The target is a DUF4248 domain-containing protein from Spirosoma arboris.

Target sequence: MALYKYRACFMTDIAKRAGYNDVTLFQCCLTPDDWIEMIKLGWVPYRKKMNPPVVQYLMDKFVPGYDH

Starting nanobody, numbered sequentially along the chain: QVQLVESGGGSVQAGGSLRLSCAASGSTDNLVFRGWFRQAPGKEREGVAALITGGDPRYYANSVKGRFTVSLDNAKNTVYLQMNSLKPEDTALYYCAALRILPESEYYTTATLYWGQGTQVTVSA

Folding the sequences together gives this model.
Amino acid sequence: MALYKYRACFMTDIAKRAGYNDVTLFQCCLTPDDWIEMIKLGWVPYRKKMNPPVVQYLMDKFVPGYDH
Amino acid sequence: QVQLVESGGGSVQAGGSLRLSCAASGSTDNLVFRGWFRQAPGKEREGVAALITGGDPRYYANSVKGRFTVSLDNAKNTVYLQMNSLKPEDTALYYCAALRILPESEYYTTATLYWGQGTQVTVSA
């Protein structure tokens, strides 16, 4: 059983936590390797909220030490 | 179930350009990732450029931004990589990659990663 630190949320939520007002600017930081990992963790194009494994990957990489 | 065939590699002098092509065939429905990876001898493979879902937005490694452009021709199921202002550091085996998603249950999706055989790009000083 996997325990994830973060609930499902939108890409915009992660962008805000990383300090971006515009999600497009945050998305420019994503690489093709990031996308391969996100898809393997369960990202799908028709779901707006990302599942906890994807959120944890992005938070760990782009928002280390987030405590809120 | 998905076959990827690359073409367009070759040798070029620094400052030059090349265009790589990757034709996809087979069960190409639900391809959510289409892109390019490269590996130089002694280095780990790295993602270079990718399109997600329909081709916007496009994603790049920092080392190629502004020089490389990935694009998609849906009618031909072909992904292109336009490489401009080439540097010796761009020398690598370039391979096309695609990820297909398939629902396996009501609460998760299986993703299958497909690779081409690769095409060599060599950039001399």
């Amino acid at each position: 059983m996997a325990l994830y630190k973060y609930r499902a949320c939108f890409m915009t939520d992660i962008a805000k936590r990383a300090g971006y007002n515009d999600v497009t600017l945050f998305q420019c930081c994503l690489t093709p390797d990031d996308w391969i990992e996100m898809i393997k963790l369960g990202w799908v194009p028709y779901r707006k909220k990302m599942n906890p494994p994807v959120v944890q990957y992005l938070m760990d990489k782009f928002v280390p030490g987030y405590d809120h | 179930q998905v076959q990827l065939v690359e073409s367009g590699g070759g040798s070029v002098q620094a400052g030059g350009s090349l265009r790589l092509s990757c034709a996809a065939s087979g069960s190409t429905d639900n391809l959510v990732f289409r892109g390019w990876f490269r590996q130089a001898p002694g280095k780990e493979r790295e993602g270079v450029a990718a399109l997600i879902t329909g081709g916007d937005p496009r994603y790049y490694a920092n080392s190629v931004k502004g020089r490389f452009t990935v694009s998609l021709d849906n009618a031909k199921n072909t992904v292109y990589l336009q490489m401009n202002s080439l540097k010796p550091e761009d020398t690598a085996l370039y391979y096309c990659a695609a990820l297909r998603i398939l629902p396996e249950s009501e609460y998760y999706t299986t993703a299958t990663l497909y690779w081409g055989q690769g095409t060599q790009v060599t950039v001399s000083a």

All structures and binding changes described here were predicted by a computational model rather than measured.

## Design 1: V32->T

The binder's V32, in CDR1, rested against the target's I39 and P45. Compared with the starting nanobody, which was the first reference, V32->T was predicted to bind more weakly. The variant could not be placed reliably on the target, so its contacts are unknown. Threonine is about the size of valine but replaces a methyl with a hydroxyl, which may have been poorly accommodated beside nonpolar neighbors.

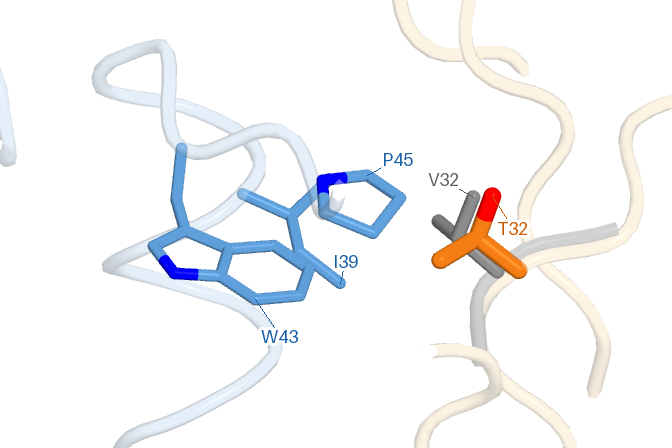
V32->T near the target's I39, W43 and P45, with the old side chain in gray, the new one in orange and target residues in blue. Only one of the repeated predictions is pictured each time, with dashes for its possible hydrogen bonds; a bond that most other predictions lack is treated as absent in the text.

## Design 2: G55->T/S105->T

Neither the binder's G55 in CDR2 nor its S105 in CDR3 had a consistent contact with the target. The G55->T/S105->T variant was predicted to bind more tightly than the reference, and it became the new reference. Neither threonine made a lasting contact, so the interface does not explain the gain, and neither edit can be credited alone.

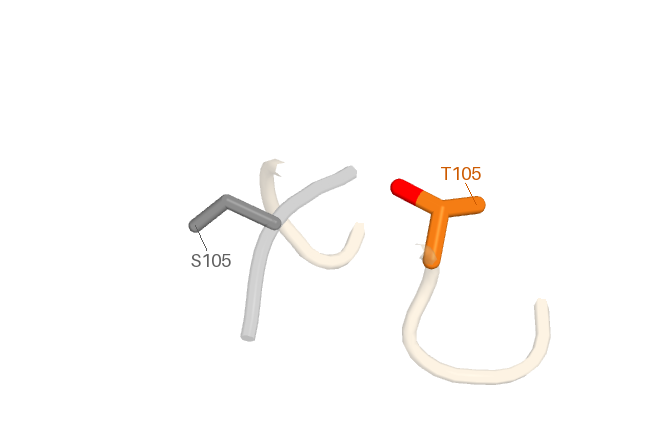
S105->T, with the old binder laid onto the new pose and no target residue near enough to draw.

## Design 3: Y59->N

The binder's Y59, in CDR2, lay against the target's Q27, L30 and W35. Predicted affinity after Y59->N stood about level with that of the reference, and the edit was not kept. Asparagine still touched W35, and it formed hydrogen bonds to that residue and to the backbone of Q27 and L30. These polar bonds may have made up for the lost aromatic surface.

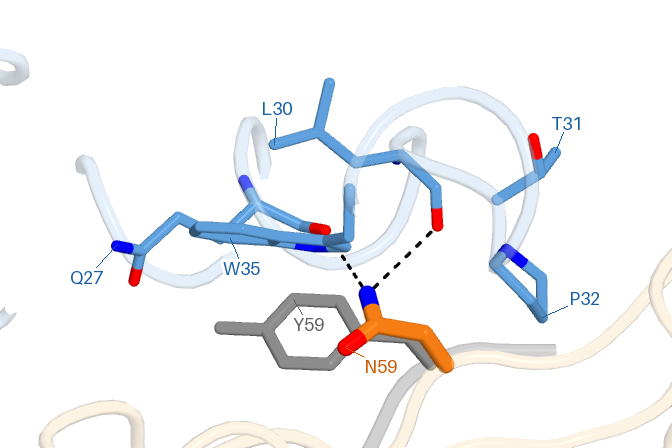
Y59->N among the target's Q27, L30, T31, P32 and W35.

## Design 4: A50->Y

The small methyl side chain of the binder's A50, in CDR2, sat against the target's P32. In the A50->Y variant, predicted recognition of the target was far poorer than in the reference. No dependable bound arrangement emerged. The likely reason is crowding: where an alanine already reaches the target, there may be no room for a ring.

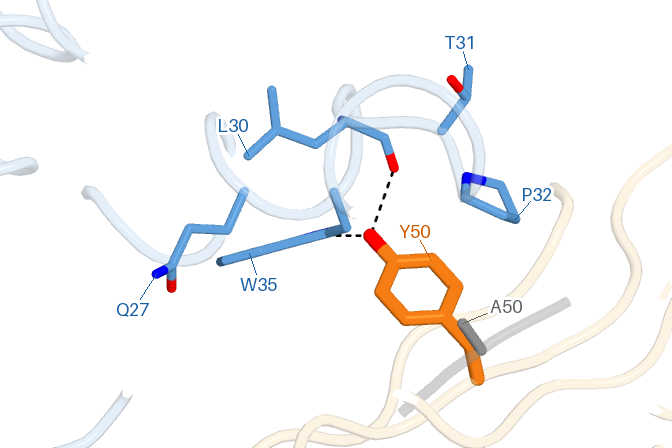
A50->Y beside the target's Q27, L30, T31, P32 and W35.

## Design 5: F33->L/Y59->H

The binder's F33, in CDR1, leaned on the target's W35, I36 and I39, while Y59 touched Q27, L30 and W35. Against the reference, F33->L/Y59->H was predicted to be roughly equivalent, and it was set aside. Leucine kept W35 and I39 but lost I36. Histidine touched Q27 and W35 and hydrogen-bonded to the same partners as asparagine had, again suggesting that position 59 accepts a suitable polar group. Opposing effects of the two edits could not be excluded.

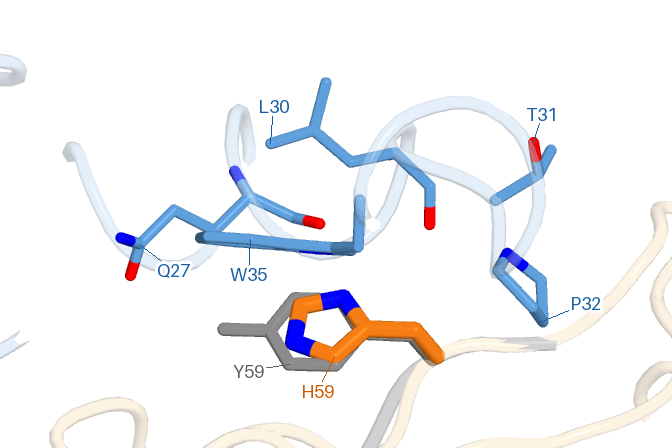
Y59->H with the target's Q27, L30, T31, P32 and W35.

## Design 6: A50->F

This edit returned to the binder's A50, which touched the target's P32. The A50->F variant was predicted to bind far less tightly than the reference. As with tyrosine, the model found no trustworthy placement. Phenylalanine lacks tyrosine's hydroxyl, so the two results together point to ring bulk as the probable difficulty.

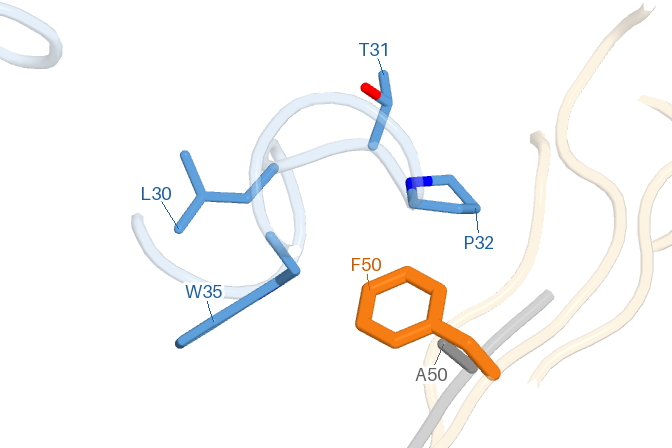
A50->F beside the target's L30, T31, P32 and W35.

## Design 7: V32->F/Y59->I/L113->I

In the reference, the binder's V32 touched the target's W43 and P45, Y59 touched Q27, L30 and W35, and L113 in CDR3 touched I36. Predicted affinity after V32->F/Y59->I/L113->I stood below that of the reference. F32 retained only P45, and I113 just grazed the target's I36. I59 met T31, P32 and W35 instead of reaching Q27 and L30, and its side chain could not supply the hydrogen bonds seen with asparagine or histidine. Any of these changes could have contributed.

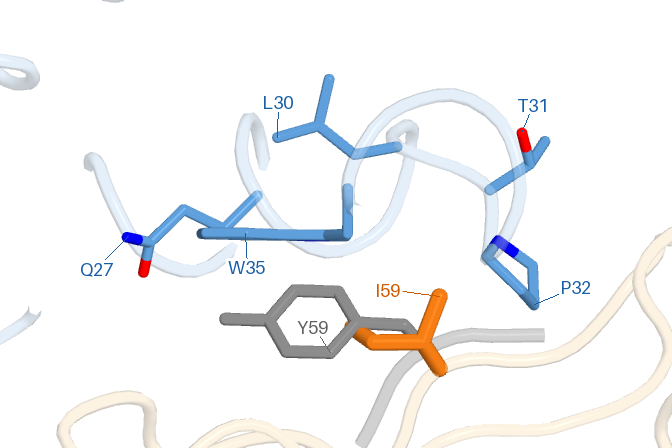
Y59->I near the target's Q27, L30, T31, P32 and W35.

## Design 8: A111->V

The binder's A111, in CDR3, made no regular contact with the target. In the A111->V variant, predicted recognition was better, and this design became the reference. Valine reached the target's I39, while contact with the target's W43 passed from the binder's I52 to its I101. The extra methyl groups probably bridged a small gap, extending the nonpolar cluster around I39.

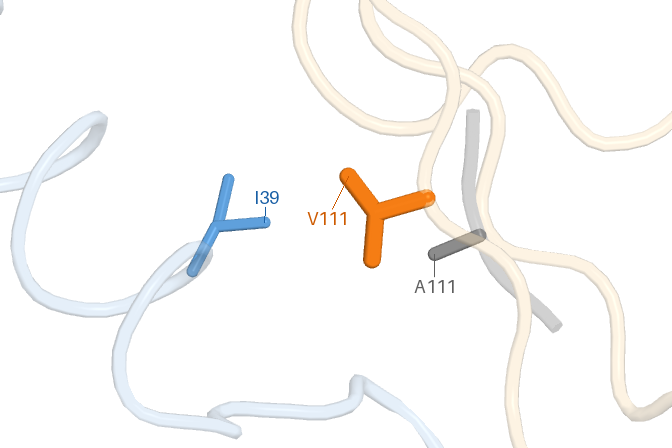
A111->V next to the target's I39.

## Design 9: F33->L

The binder's F33 lay across the target's W35, I36 and I39, and this time it was edited alone. Against the reference, now carrying V111, F33->L was predicted to be weaker. Leucine touched the same residues, so the list of partners does not account for the drop. It may have covered them less fully than the broad phenylalanine ring.

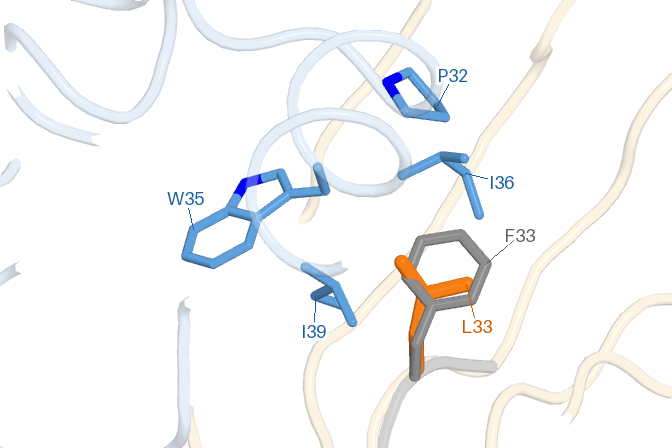
F33->L against the target's P32, W35, I36 and I39.

## Design 10: L31->I/T53->I/T109->N

The binder's L31 in CDR1 and T53 in CDR2 had no persistent target contacts, whereas T109 in CDR3 hydrogen-bonded to the target's Y46. The L31->I/T53->I/T109->N variant was predicted to bind more tightly than the reference, and all three edits were carried forward.

Neither new isoleucine engaged the target, and N109 only brushed its G42, V44 and Y46. Elsewhere, the binder's I52 regained the target's W43, V32 lost it, and I101 moved from W43 to V44. These exchanges offer no clear explanation, and no single edit can take the credit.

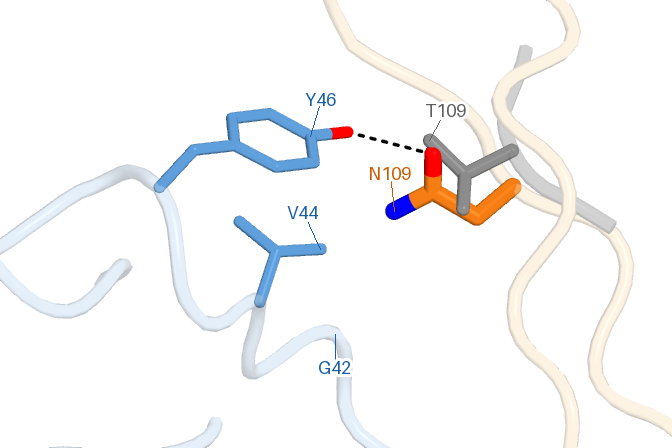
T109->N near the target's G42, V44 and Y46.

## Design 11: F33->L

In the updated reference, the binder's F33 touched the target's P32, W35, I36 and I39. Predicted affinity after F33->L stood about level with that of the reference, and phenylalanine was retained.

Leucine held only I36 and I39, and the binder's I101 and V111 lost their hold on I39. New contacts may have compensated: the binder's V32 reached I39, its E106 made a backbone hydrogen bond to the target's N51, and its Y107 met the target's Y4. Taken with design 9, this suggests that the cost of leucine depended on the surrounding sequence.

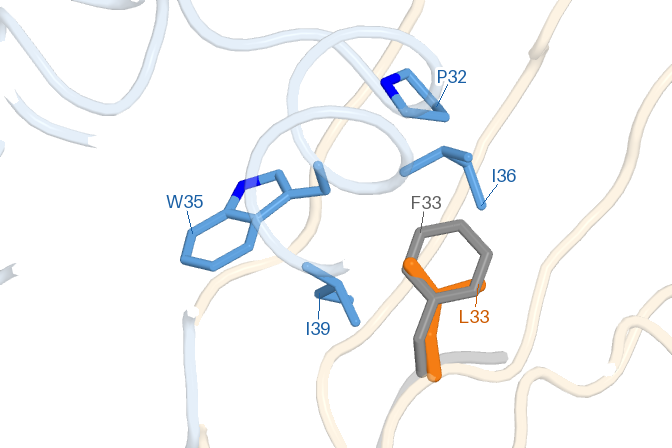
F33->L with the target's P32, W35, I36 and I39.

## Design 12: P57->L

The binder's P57, in CDR2, made only glancing contact with the target's Q27. In the P57->L variant, predicted recognition was far poorer than in the reference. Leucine settled against the target's Q27 and W35, but the whole binder shifted. Its F33 lost I36 and I39, and its framework residue F37 traded I36 for the target's P32. Proline restricts the backbone, so it may have held the loop in a useful shape, or the larger leucine may have displaced the binder. The local gain apparently came at the expense of central contacts.

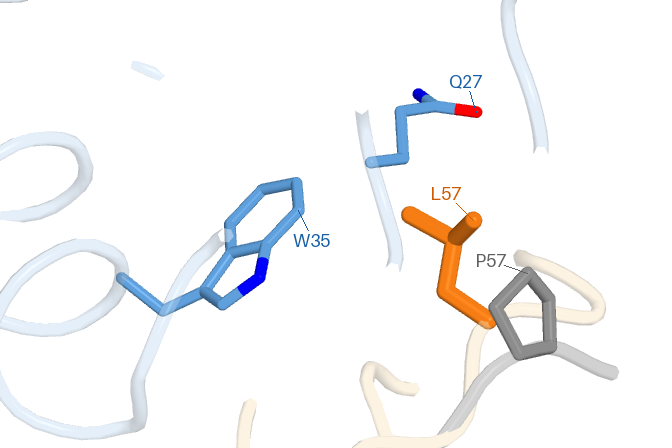
P57->L beside the target's Q27 and W35.

## Design 13: V32->R

At this stage the binder's V32 rested on the target's P45. Against the reference, V32->R was predicted to be far weaker. Arginine still touched P45 but gained no polar partner, and the binder's I101 lost the target's V44. A long, charged side chain probably fitted this nonpolar site badly. Together with the threonine result, this suggests a preference for a compact hydrophobic residue.

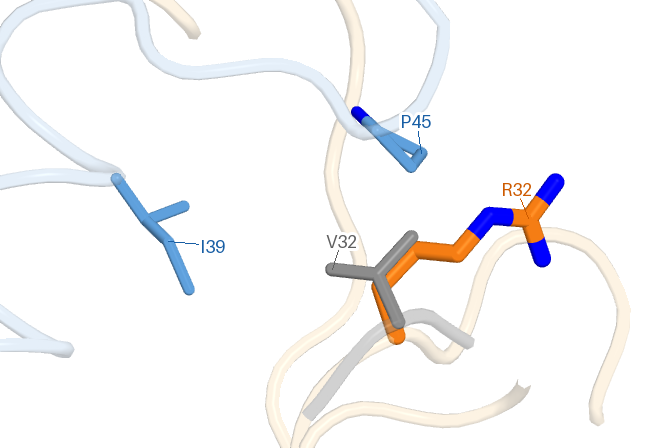
V32->R near the target's I39 and P45.

## Design 14: F33->V

The binder's F33 spanned the target's P32, W35, I36 and I39. The F33->V variant was predicted to bind far less tightly than the reference. Valine scarcely reached I39 and missed the others, and the binder's V111 also lost I39. New CDR3 contacts with the target's N51, P52 and P53 were not enough to offset this. Reach seems to matter here: leucine could sometimes stand in for the ring, but valine was probably too short.

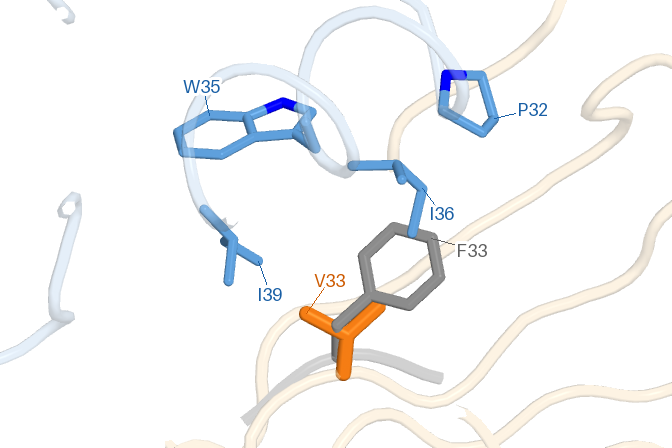
F33->V facing the target's P32, W35, I36 and I39.

## Design 15: I101->S

The binder's I101, in CDR3, nestled against the target's I39 and V44. Predicted affinity after I101->S stood below that of the reference. Serine kept only a faint contact with I39, although the binder's V32 now reached that residue. The small polar side chain likely left uncovered a hydrophobic surface that isoleucine had buried.

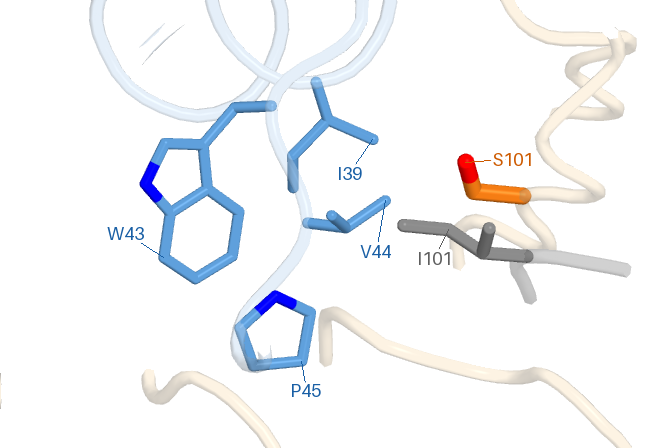
I101->S near the target's I39, W43, V44 and P45.

## Design 16: L99->V

The binder's L99, in CDR3, touched the target's I36 and I39. In the L99->V variant, predicted recognition was better, and it became the reference. Valine kept I39 and gave up I36, so added contact does not explain the gain. A shorter side chain may have fitted more comfortably among the other binder residues gathered around I39.

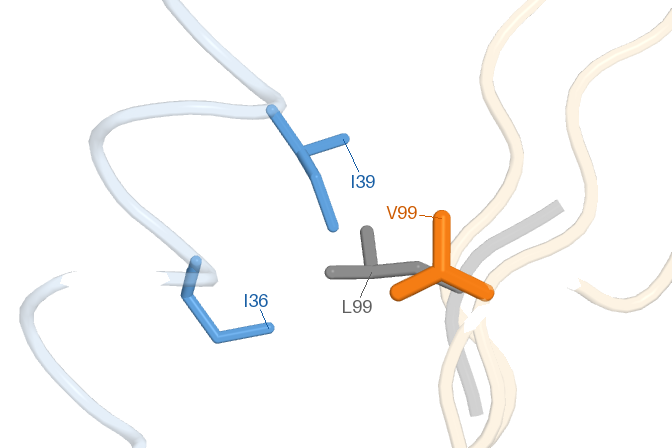
L99->V beside the target's I36 and I39.

## Design 17: R100->E

The binder's R100, in CDR3, had no sustained contact with the target. Against the reference, R100->E was predicted to be about equivalent, and it was not adopted. Glutamate did not engage the target either, which probably explains why reversing the charge mattered so little.

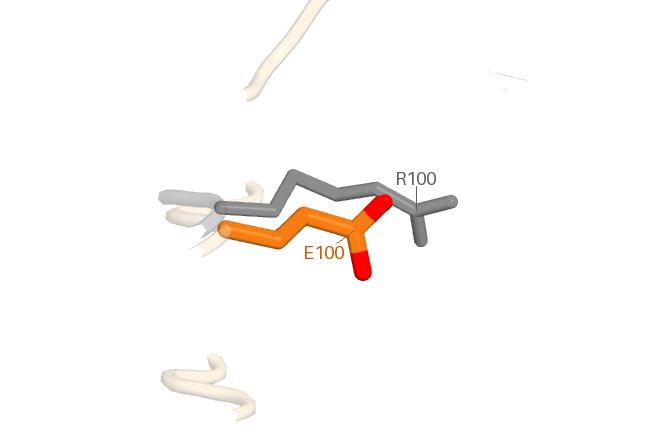
R100->E, with no target residue close enough to show.

## The final design and what the target favors

The best overall was design 16, carrying L31->I/T53->I/G55->T/L99->V/S105->T/T109->N/A111->V. It was predicted to bind far more strongly than the starting nanobody, with a confidently modelled interface.

Final sequence: QVQLVESGGGSVQAGGSLRLSCAASGSTDNIVFRGWFRQAPGKEREGVAALIIGTDPRYYANSVKGRFTVSLDNAKNTVYLQMNSLKPEDTALYYCAAVRILPETEYYNTVTLYWGQGTQVTVSA

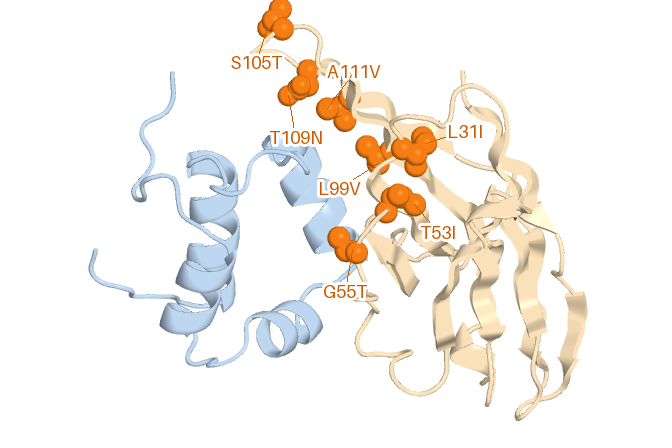
The whole final complex, with the target in pale blue, the binder in pale orange and side chains that differ from the start as orange spheres.

The predictions favor a closely fitted hydrophobic surface over the target's helical residues P32, W35, I36 and I39, extending to the loop residues V44 and P45. On the binder, that means a broad phenylalanine at 33, a small alanine at 50 and a compact valine at 32. Around the target's I39, they favor valine at binder positions 99 and 111 and isoleucine at 101. The binder's F37 and I52 also touched I36 and W35, respectively, but were never edited.

Polar contacts completed the final model, joining the binder's G47 to the target's D33, K65 to the backbone of C28, and N109 to Y46. Binder position 59, facing the target's Q27, L30 and W35, appeared to accept either tyrosine or a smaller hydrogen-bonding side chain.

The predictions argue against aromatic rings at binder position 50, polar or charged residues at 32, short side chains at 33 and 101, and leucine in place of P57. Above all, they favor edits that fit the existing hydrophobic cluster while leaving its central contacts in place.